Mutations in a minibinder against a gammaproteobacterial host attachment protein

The target was a host attachment protein from Gammaproteobacteria, possibly a single domain of it. The site lay near its C-terminus, where an exposed strand runs beside a short helix and the loop that follows it. All structures and binding effects described here came from computation, not experiment.

Target sequence: MKLTWILVADSTRARIFTADTPSSPLEEIEDFSHTEGRLHDREITSGLPGKIKSAGAGGHTFEQPTDPKKHEADVFAHRLAQYLEDAHNAHRFGQLLIVAGPSFLGLLRNQLPEQIKKLVRFELDKDITLLSAADIRQHLPQYLPNL

Starting binder, 74 residues: MINYSIEFEAEEDEDFIRAKYKVTFYDDDNPDFDEEVTMRWRFDKDEMSYDDGKKIYFNEVRSLVKILIKERLQ

Predicted starting complex, target first:
Amino acid sequence: MKLTWILVADSTRARIFTADTPSSPLEEIEDFSHTEGRLHDREITSGLPGKIKSAGAGGHTFEQPTDPKKHEADVFAHRLAQYLEDAHNAHRFGQLLIVAGPSFLGLLRNQLPEQIKKLVRFELDKDITLLSAADIRQHLPQYLPNL
Amino acid sequence: MINYSIEFEAEEDEDFIRAKYKVTFYDDDNPDFDEEVTMRWRFDKDEMSYDDGKKIYFNEVRSLVKILIKERLQ
């Protein structure tokens, strides 16, 4: 039995699921966000205690050579690709299903190492990151490969 | 009414086959409506033949299309 991971993602969020058997419910094991709040570089002015702020800012200028949203999506795709490579090297999965909208799926494929791309058994170019695990399961093949 | 078509393409190398199914949806009541979803499978030649894999995954595509149509009607 190969360990199967299901990645459901868009440019700002990624959820990873597993299934023990072809008929079992999906179990969510990771939920990543790329637009997680960065604390302001300035002092904390909320009613909560301040924490260390990470430097980083999206540009608002229209003079940038690269679209800021595309850049952040590329950064997130790179982060996910690195995570998947590390997890595979740790033997946490042996095959992968990917569901993501067409634009983000393309970015992710550009970032994935060939060794990870060879593990991908199914792709669907639809953004379903907001669906429940049960609804996500309905968008996957009825029989998951090698389960 | 939503209709659909399925286009199939495949690439074969020494070890496996990559199958691509492109589903295009049409709305008879909205001629400007034109949605497309692509599904891709990889199957290893050691696991099943080309003909068997094509049949099995074509049936999977038909099943998934029913789900996708249901979502568009909501």
């Amino acid at each position: 039995m190969k360990l199967t991971w299901i990645l459901v993602a868009d440019s700002t969020r990624a959820r990873i699921f597993t299934a023990d058997t072809p008929s079992s419910p999906l179990e969510e094991i990771e939920d990543f966000s790329h637009t997680e709040g960065r604390l302001h570089d300035r002092e904390i002015t909320s009613g909560l205690p301040g924490k260390i702020k990470s430097a980083g800012a999206g540009g608002h200028t229209f003079e940038q050579p690269t679209d800021p949203k595309k850049h952040e999506a590329d950064v997130f795709a790179h982060r996910l690709a690195q995570y998947l490579e590390d997890a595979h090297n740790a033997h946490r999965f042996g095959q992968l299903l990917i569901v993501a909208g067409p634009s983000f799926l393309g970015l992710l494929r550009n970032q994935l190492p060939e060794q990870i791309k060879k593990l991908v058994r199914f792709e669907l170019d639809k953004d379903i990151t907001l669906l429940s695990a049960a609804d996500i399961r309905q968008h996957l093949p009825q029989y998951l490969p090698n389960l | 009414m939503i209709n659909y078509s399925i286009e199939f393409e495949a690439e074969e190398d020494e070890d496996f086959i990559r199958a691509k199914y492109k589903v295009t949806f049409y709305d008879d009541d909205n001629p400007d409506f034109d949605e497309e979803v692509t599904m891709r499978w990889r199957f290893d030649k050691d696991e099943m033949s080309y003909d068997d894999g094509k049949k099995i995954y074509f049936n999977e595509v038909r099943s998934l299309v029913k789900i996708l149509i249901k979502e568009r009607l909501q």

In the starting model, the binder's third strand paired with target residues Arg121 to Asp125 through backbone hydrogen bonds from Thr38, Arg40 and Arg42. Binder Met39 and Trp41 rested on target Leu124 and Phe122, respectively. The binder's helix laid Glu60, Leu64, Ile67 and Glu71 along the target stretch from His139 to Tyr143. Each mutant was made from the working design, the best so far, and compared with it.

The R18Y/R40T/E71K mutant was predicted to bind worse. Binder Thr40 kept the strand pairing but lacked arginine's salt bridge to target Glu123. Reversing the charge at helix position 71 traded contacts with target Lys126 and His139 for ones with Asp135 and Gln138, while binder Glu60 lost target Pro141 and Gln142. Any of these could have contributed. Position 18 made no steady contact.

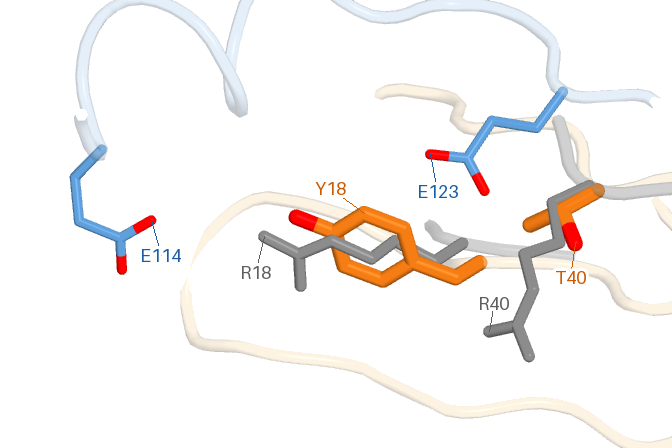
R40T and R18Y with target Glu114 and Glu123, showing old side chains in gray, new ones in orange and target residues in blue. Only one of the repeated predictions is pictured each time, with dashes for its possible hydrogen bonds; the description keeps to bonds found in a majority of the models.

Predicted affinity was lower for R40F/E60H/L64W. Binder Phe40 lay against target Glu123 but could not pair with its charge. In the helix, His60 touched target Tyr143 without glutamate's hydrogen bonds to the loop backbone, and the bulky Trp64 reached target Pro141 but left Phe122. Larger rings apparently did not repay the lost interactions.

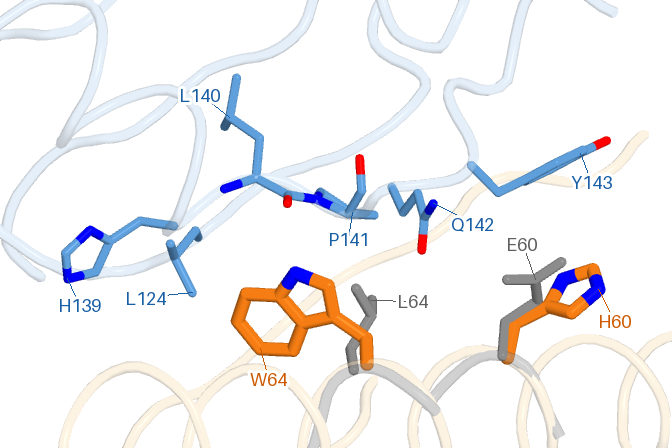
L64W and E60H with target Leu124 and His139 to Tyr143, the old binder overlaid on the new pose.

V37A/R42Q/E47R left predicted affinity about the same and was not kept. Binder Gln42 preserved the strand pairing and hydrogen-bonded to the target backbone at Lys117, Lys118 and Val120. Loop residue 47 lost its salt bridge to target Arg121, but binder Asp44 formed one instead, perhaps compensating. Position 37 only grazed the target with either side chain.

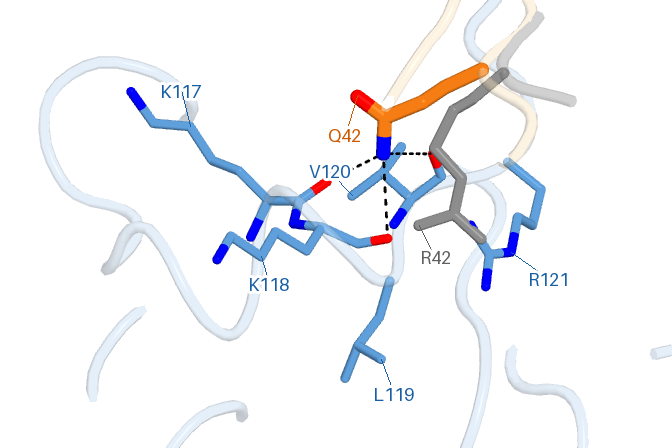
R42Q with target Lys117 to Arg121.

Y50F was predicted to bind better and became the working design. It removed a hydroxyl from the binder's helix, at a position with no steady target contact before or after. The contacts did not explain the gain.

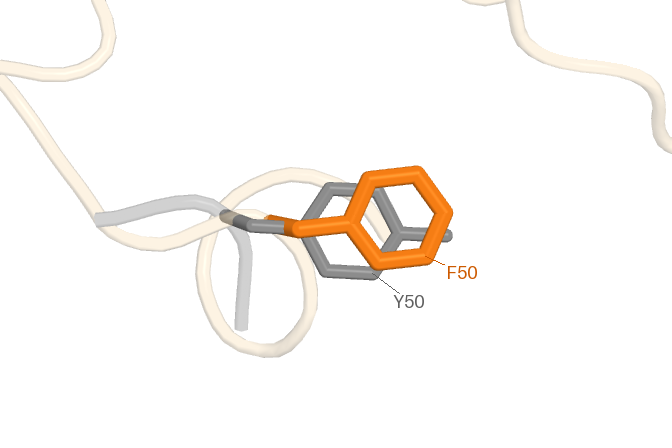
Y50F, with no target residue close enough to draw.

For T38I/W41L/L64T, predicted affinity was far lower. Binder Ile38 retained the backbone bonds to target Asp125. Leu41, however, reached target Phe122 without tryptophan's contact with Pro141, and Thr64 only brushed the surface where leucine had covered target Phe122, His139 and Leu140. Shrinking both side chains probably left this hydrophobic patch poorly filled.

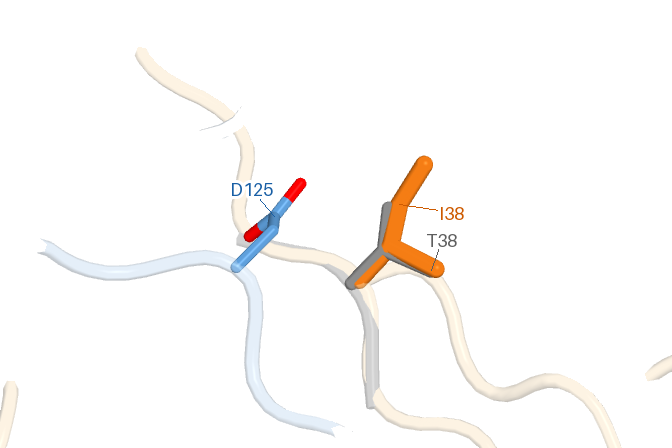
T38I with target Asp125.

The I17A/M39L/K66E mutant was predicted to bind far worse. It could not be placed reliably on the target, so its contacts were unknown. Of the original residues, only binder Met39 had a steady contact, with target Leu124. Truncating Ile17 in the second strand or reversing the charge of helix residue Lys66 might have disturbed the binder itself, but no mutation could be singled out.

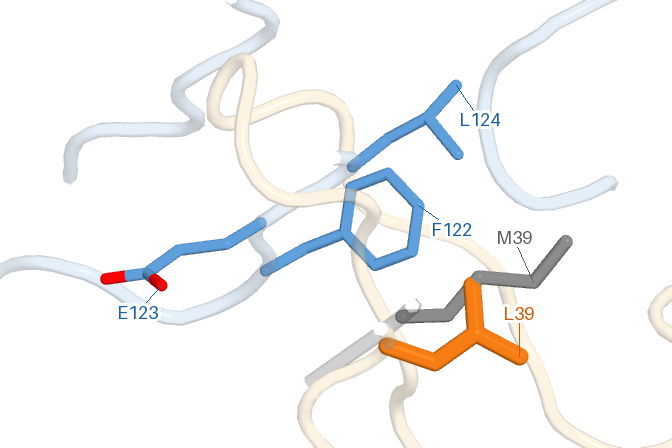
M39L with target Phe122, Glu123 and Leu124, the mutant overlaid on the earlier pose.

With I2V/R18E/R42S, predicted affinity was again far lower, and the model settled on no dependable arrangement. Binder Arg42 had bonded to the target backbone at Lys118, Val120 and Arg121, whereas Ile2 and Arg18, in the first and second strands, had no steady contacts. The cause remained unresolved.

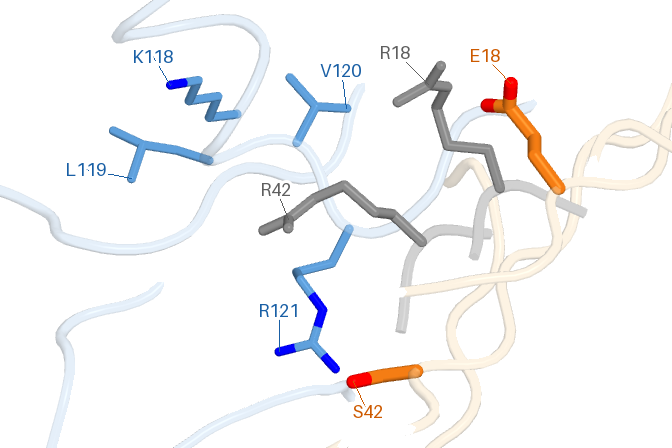
R42S and R18E with target Lys118 to Arg121, the mutant overlaid on the earlier pose.

N30D/W41F/K70R was predicted to bind better, and all three mutations entered the working design. Binder Phe41 stayed on target Phe122, though it lost tryptophan's contact with Pro141, suggesting that the smaller aromatic ring sufficed. Loop position 30 and helix position 70 had no steady contacts in either form, so the source of the gain was unclear.

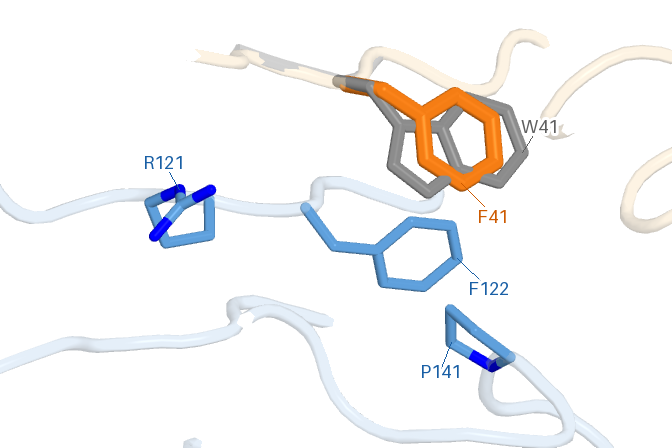
W41F with target Arg121, Phe122 and Pro141.

Predicted affinity was much lower with F43D/E60Q/L64H. Binder Gln60 touched target Pro141 but no longer bonded to the Gln142 backbone. His64 hydrogen-bonded to target His139 while giving up leucine's packing against Phe122 and Leu140, probably a poor trade on a nonpolar surface. Asp43 lost a faint contact with target Arg121, and neighboring binder Arg42 lost some of its hydrogen bonds.

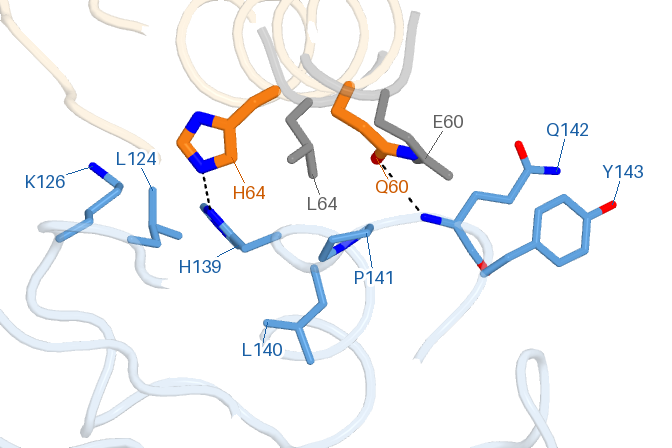
L64H and E60Q with target Leu124, Lys126 and His139 to Tyr143.

E60A alone was predicted to bind far worse. The binder's glutamate had lain against target Pro141 and Gln142 and hydrogen-bonded to the Gln142 backbone, while alanine made no steady contact. A carboxylate is a good acceptor for exposed backbone NH groups, so this side chain likely anchored the helix to the target loop.

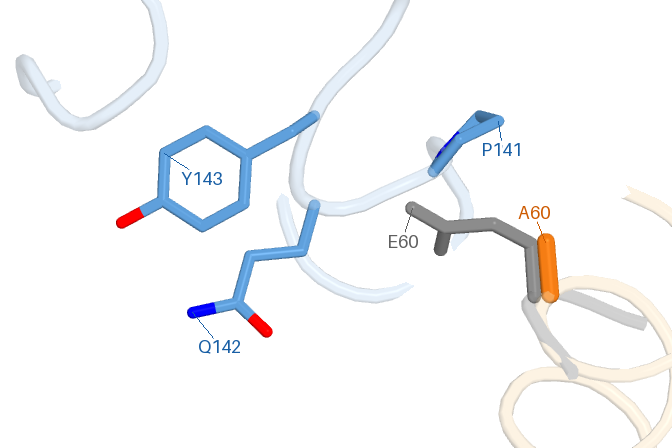
E60A with target Pro141, Gln142 and Tyr143.

The R42L/Y57W/E71N mutant had lower predicted affinity. Binder Leu42 maintained the strand pairing and lay against target Lys118, Val120 and Arg121, but could not hydrogen-bond to the Lys118 backbone. Asn71 kept the bond to target His139 and, being neutral, lost the salt bridge to Lys126. Either loss may have mattered. Helix position 57 stayed out of steady contact.

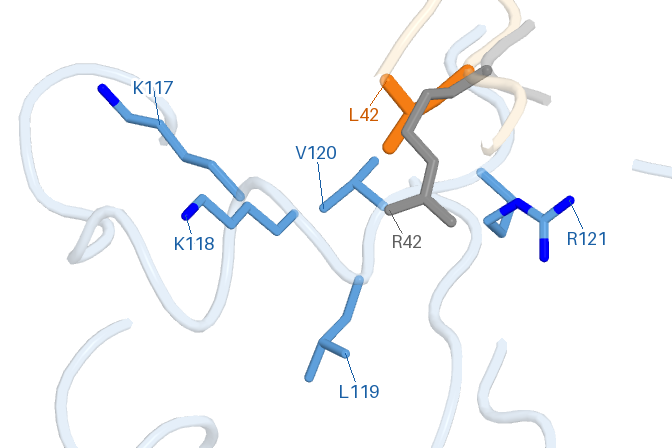
R42L with target Lys117 to Arg121.

F41R/F43L/L68I was predicted to bind much worse. Binder Arg41 still met target Phe122 and bonded to the Arg121 backbone, but placing a charge against that hydrophobic patch was plausibly costly. Leu43 had no steady contact, and Ile68 touched target Lys126 as leucine had. Binder Glu60 also lost its hydrogen bond to target Gln142.

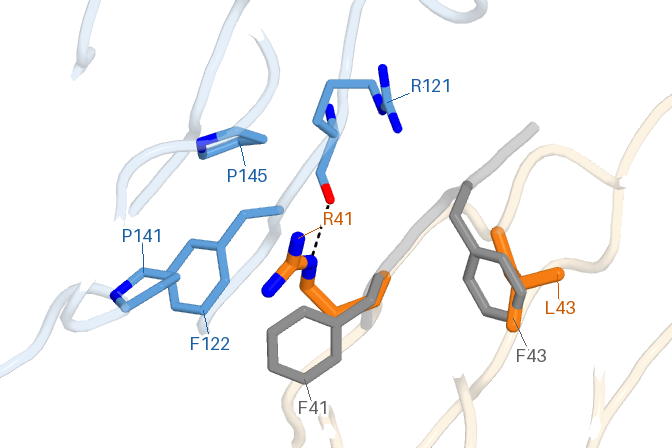
F41R and F43L with target Arg121, Phe122, Pro141 and Pro145.

Predicted affinity was higher for F33W/M39L/S63R, which became the working design. Binder Leu39 covered target Phe122 as well as Leu124, so leucine was compatible with this position despite the I17A/M39L/K66E result. Ser63 had made no steady contact, but the longer Arg63 reached from the helix to bond with the backbone of target Gln138 and Leu140 and rest on Gln142. Arginine suits exposed carbonyls because it donates several hydrogen bonds. Binder Leu64 shifted from target Phe122 to Leu124, and Glu35 replaced Glu71 as the binder's partner for target Lys126. Loop residue 33 had no steady contact. Both Leu39 and Arg63 may have helped, but neither was tested alone.

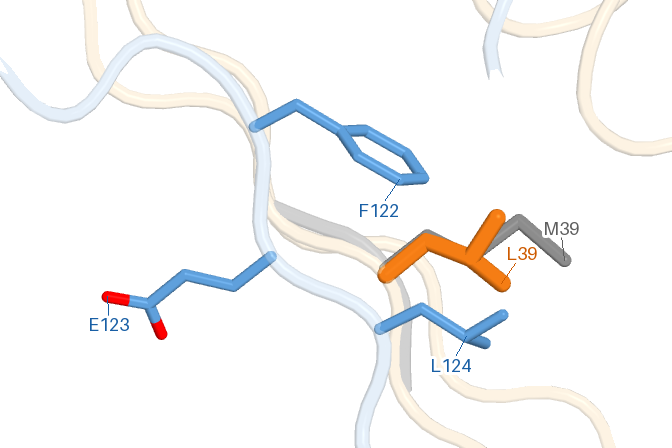
M39L with target Phe122, Glu123 and Leu124.

E60A, made in this new background, was predicted to bind far worse. Binder Ala60 touched target Pro141 but lost the backbone hydrogen bonds to Gln142 and Tyr143. The added Arg63 apparently could not stand in for glutamate on this loop.

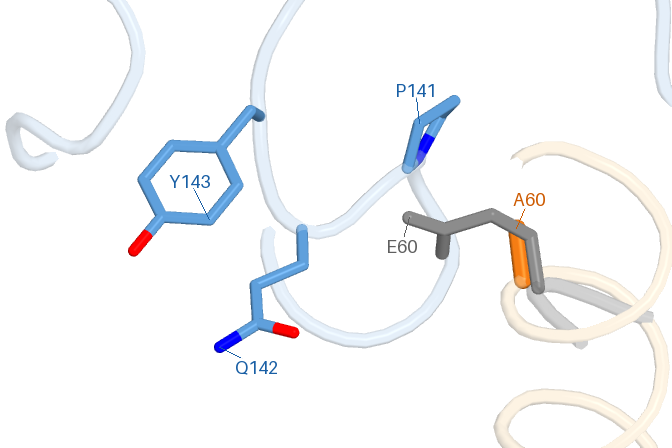
E60A with target Pro141, Gln142 and Tyr143.

D13N left predicted affinity essentially unchanged and was not adopted. It removed a negative charge from a binder loop, where neither side chain had steady contact with the target.

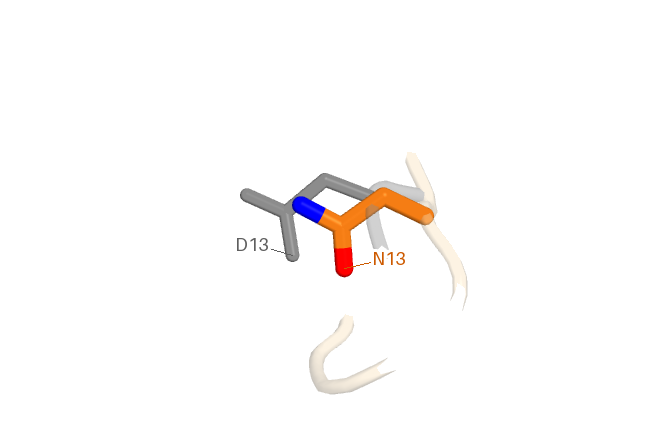
D13N, with no target residue near enough to draw.

For M48Y, predicted affinity was far lower. Binder Met48, in the loop before the helix, had only grazed target Tyr143, and tyrosine instead grazed target Pro22. The binder shifted on the target, breaking the salt bridge from its Glu47 to target Arg121 and separating its Leu64 from target Leu124. The rigid ring may not have fitted where flexible methionine had.

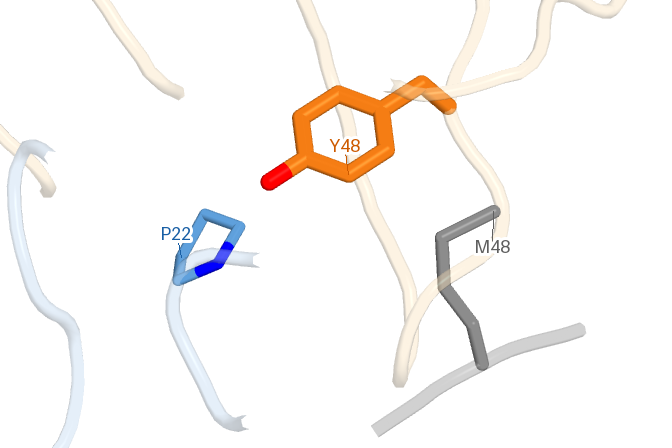
M48Y with target Pro22, the old binder overlaid on the new pose.

E9S/D13N/R42S was predicted to bind about as well as the working design and was not kept. Binder Ser42 preserved the backbone bonds to target Arg121. It lost the bond to target Lys118 but also removed a positive charge beside Arg121, and these effects may have offset each other. Positions 9 and 13 made no steady contacts. This suggested that R42S alone did not explain the I2V/R18E/R42S result, although the background differed.

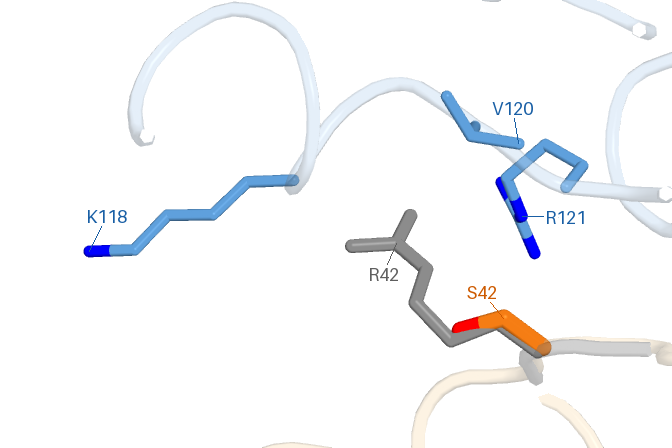
R42S with target Lys118, Val120 and Arg121.

The best design overall carried N30D/F33W/M39L/W41F/Y50F/S63R/K70R. It was predicted to bind far better than the starting binder, with a confidently modelled interface.

Final sequence: MINYSIEFEAEEDEDFIRAKYKVTFYDDDDPDWDEEVTLRFRFDKDEMSFDDGKKIYFNEVRRLVKILIRERLQ

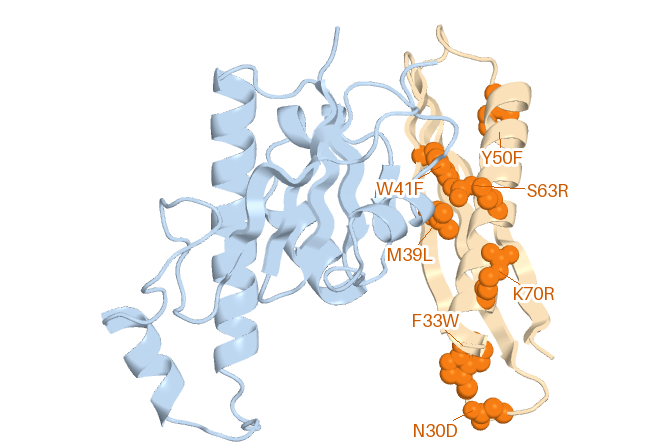
The final complex, with the target in pale blue, the binder in pale orange and side chains that differ from the start as orange spheres.

The predictions favored a binder strand paired through positions 38, 40 and 42 with target Arg121 to Asp125, with some freedom in the side chain at 42. They favored hydrophobic cover for target Phe122, Leu124 and Pro141, supplied by leucine at binder position 39, an aromatic ring at 41 and leucine at 64. The clearest preference was for binder Glu60, bonding to the backbone of target Gln142 and Tyr143. Arginine at binder position 63 offered complementary bonds to the backbone of target Gln138 and Leu140, and acidic binder residues at 35, 47 and 71 met target Lys126, Arg121 and His139, respectively. Phenylalanine was preferred to tyrosine at binder position 50, for reasons the contacts did not reveal.

The predictions argued most directly against alanine at binder position 60 and tyrosine at 48. Leucine or arginine at 41, polar or oversized residues at 64, and replacements for the acid at 71 were also disfavored, though each was tested only alongside other mutations.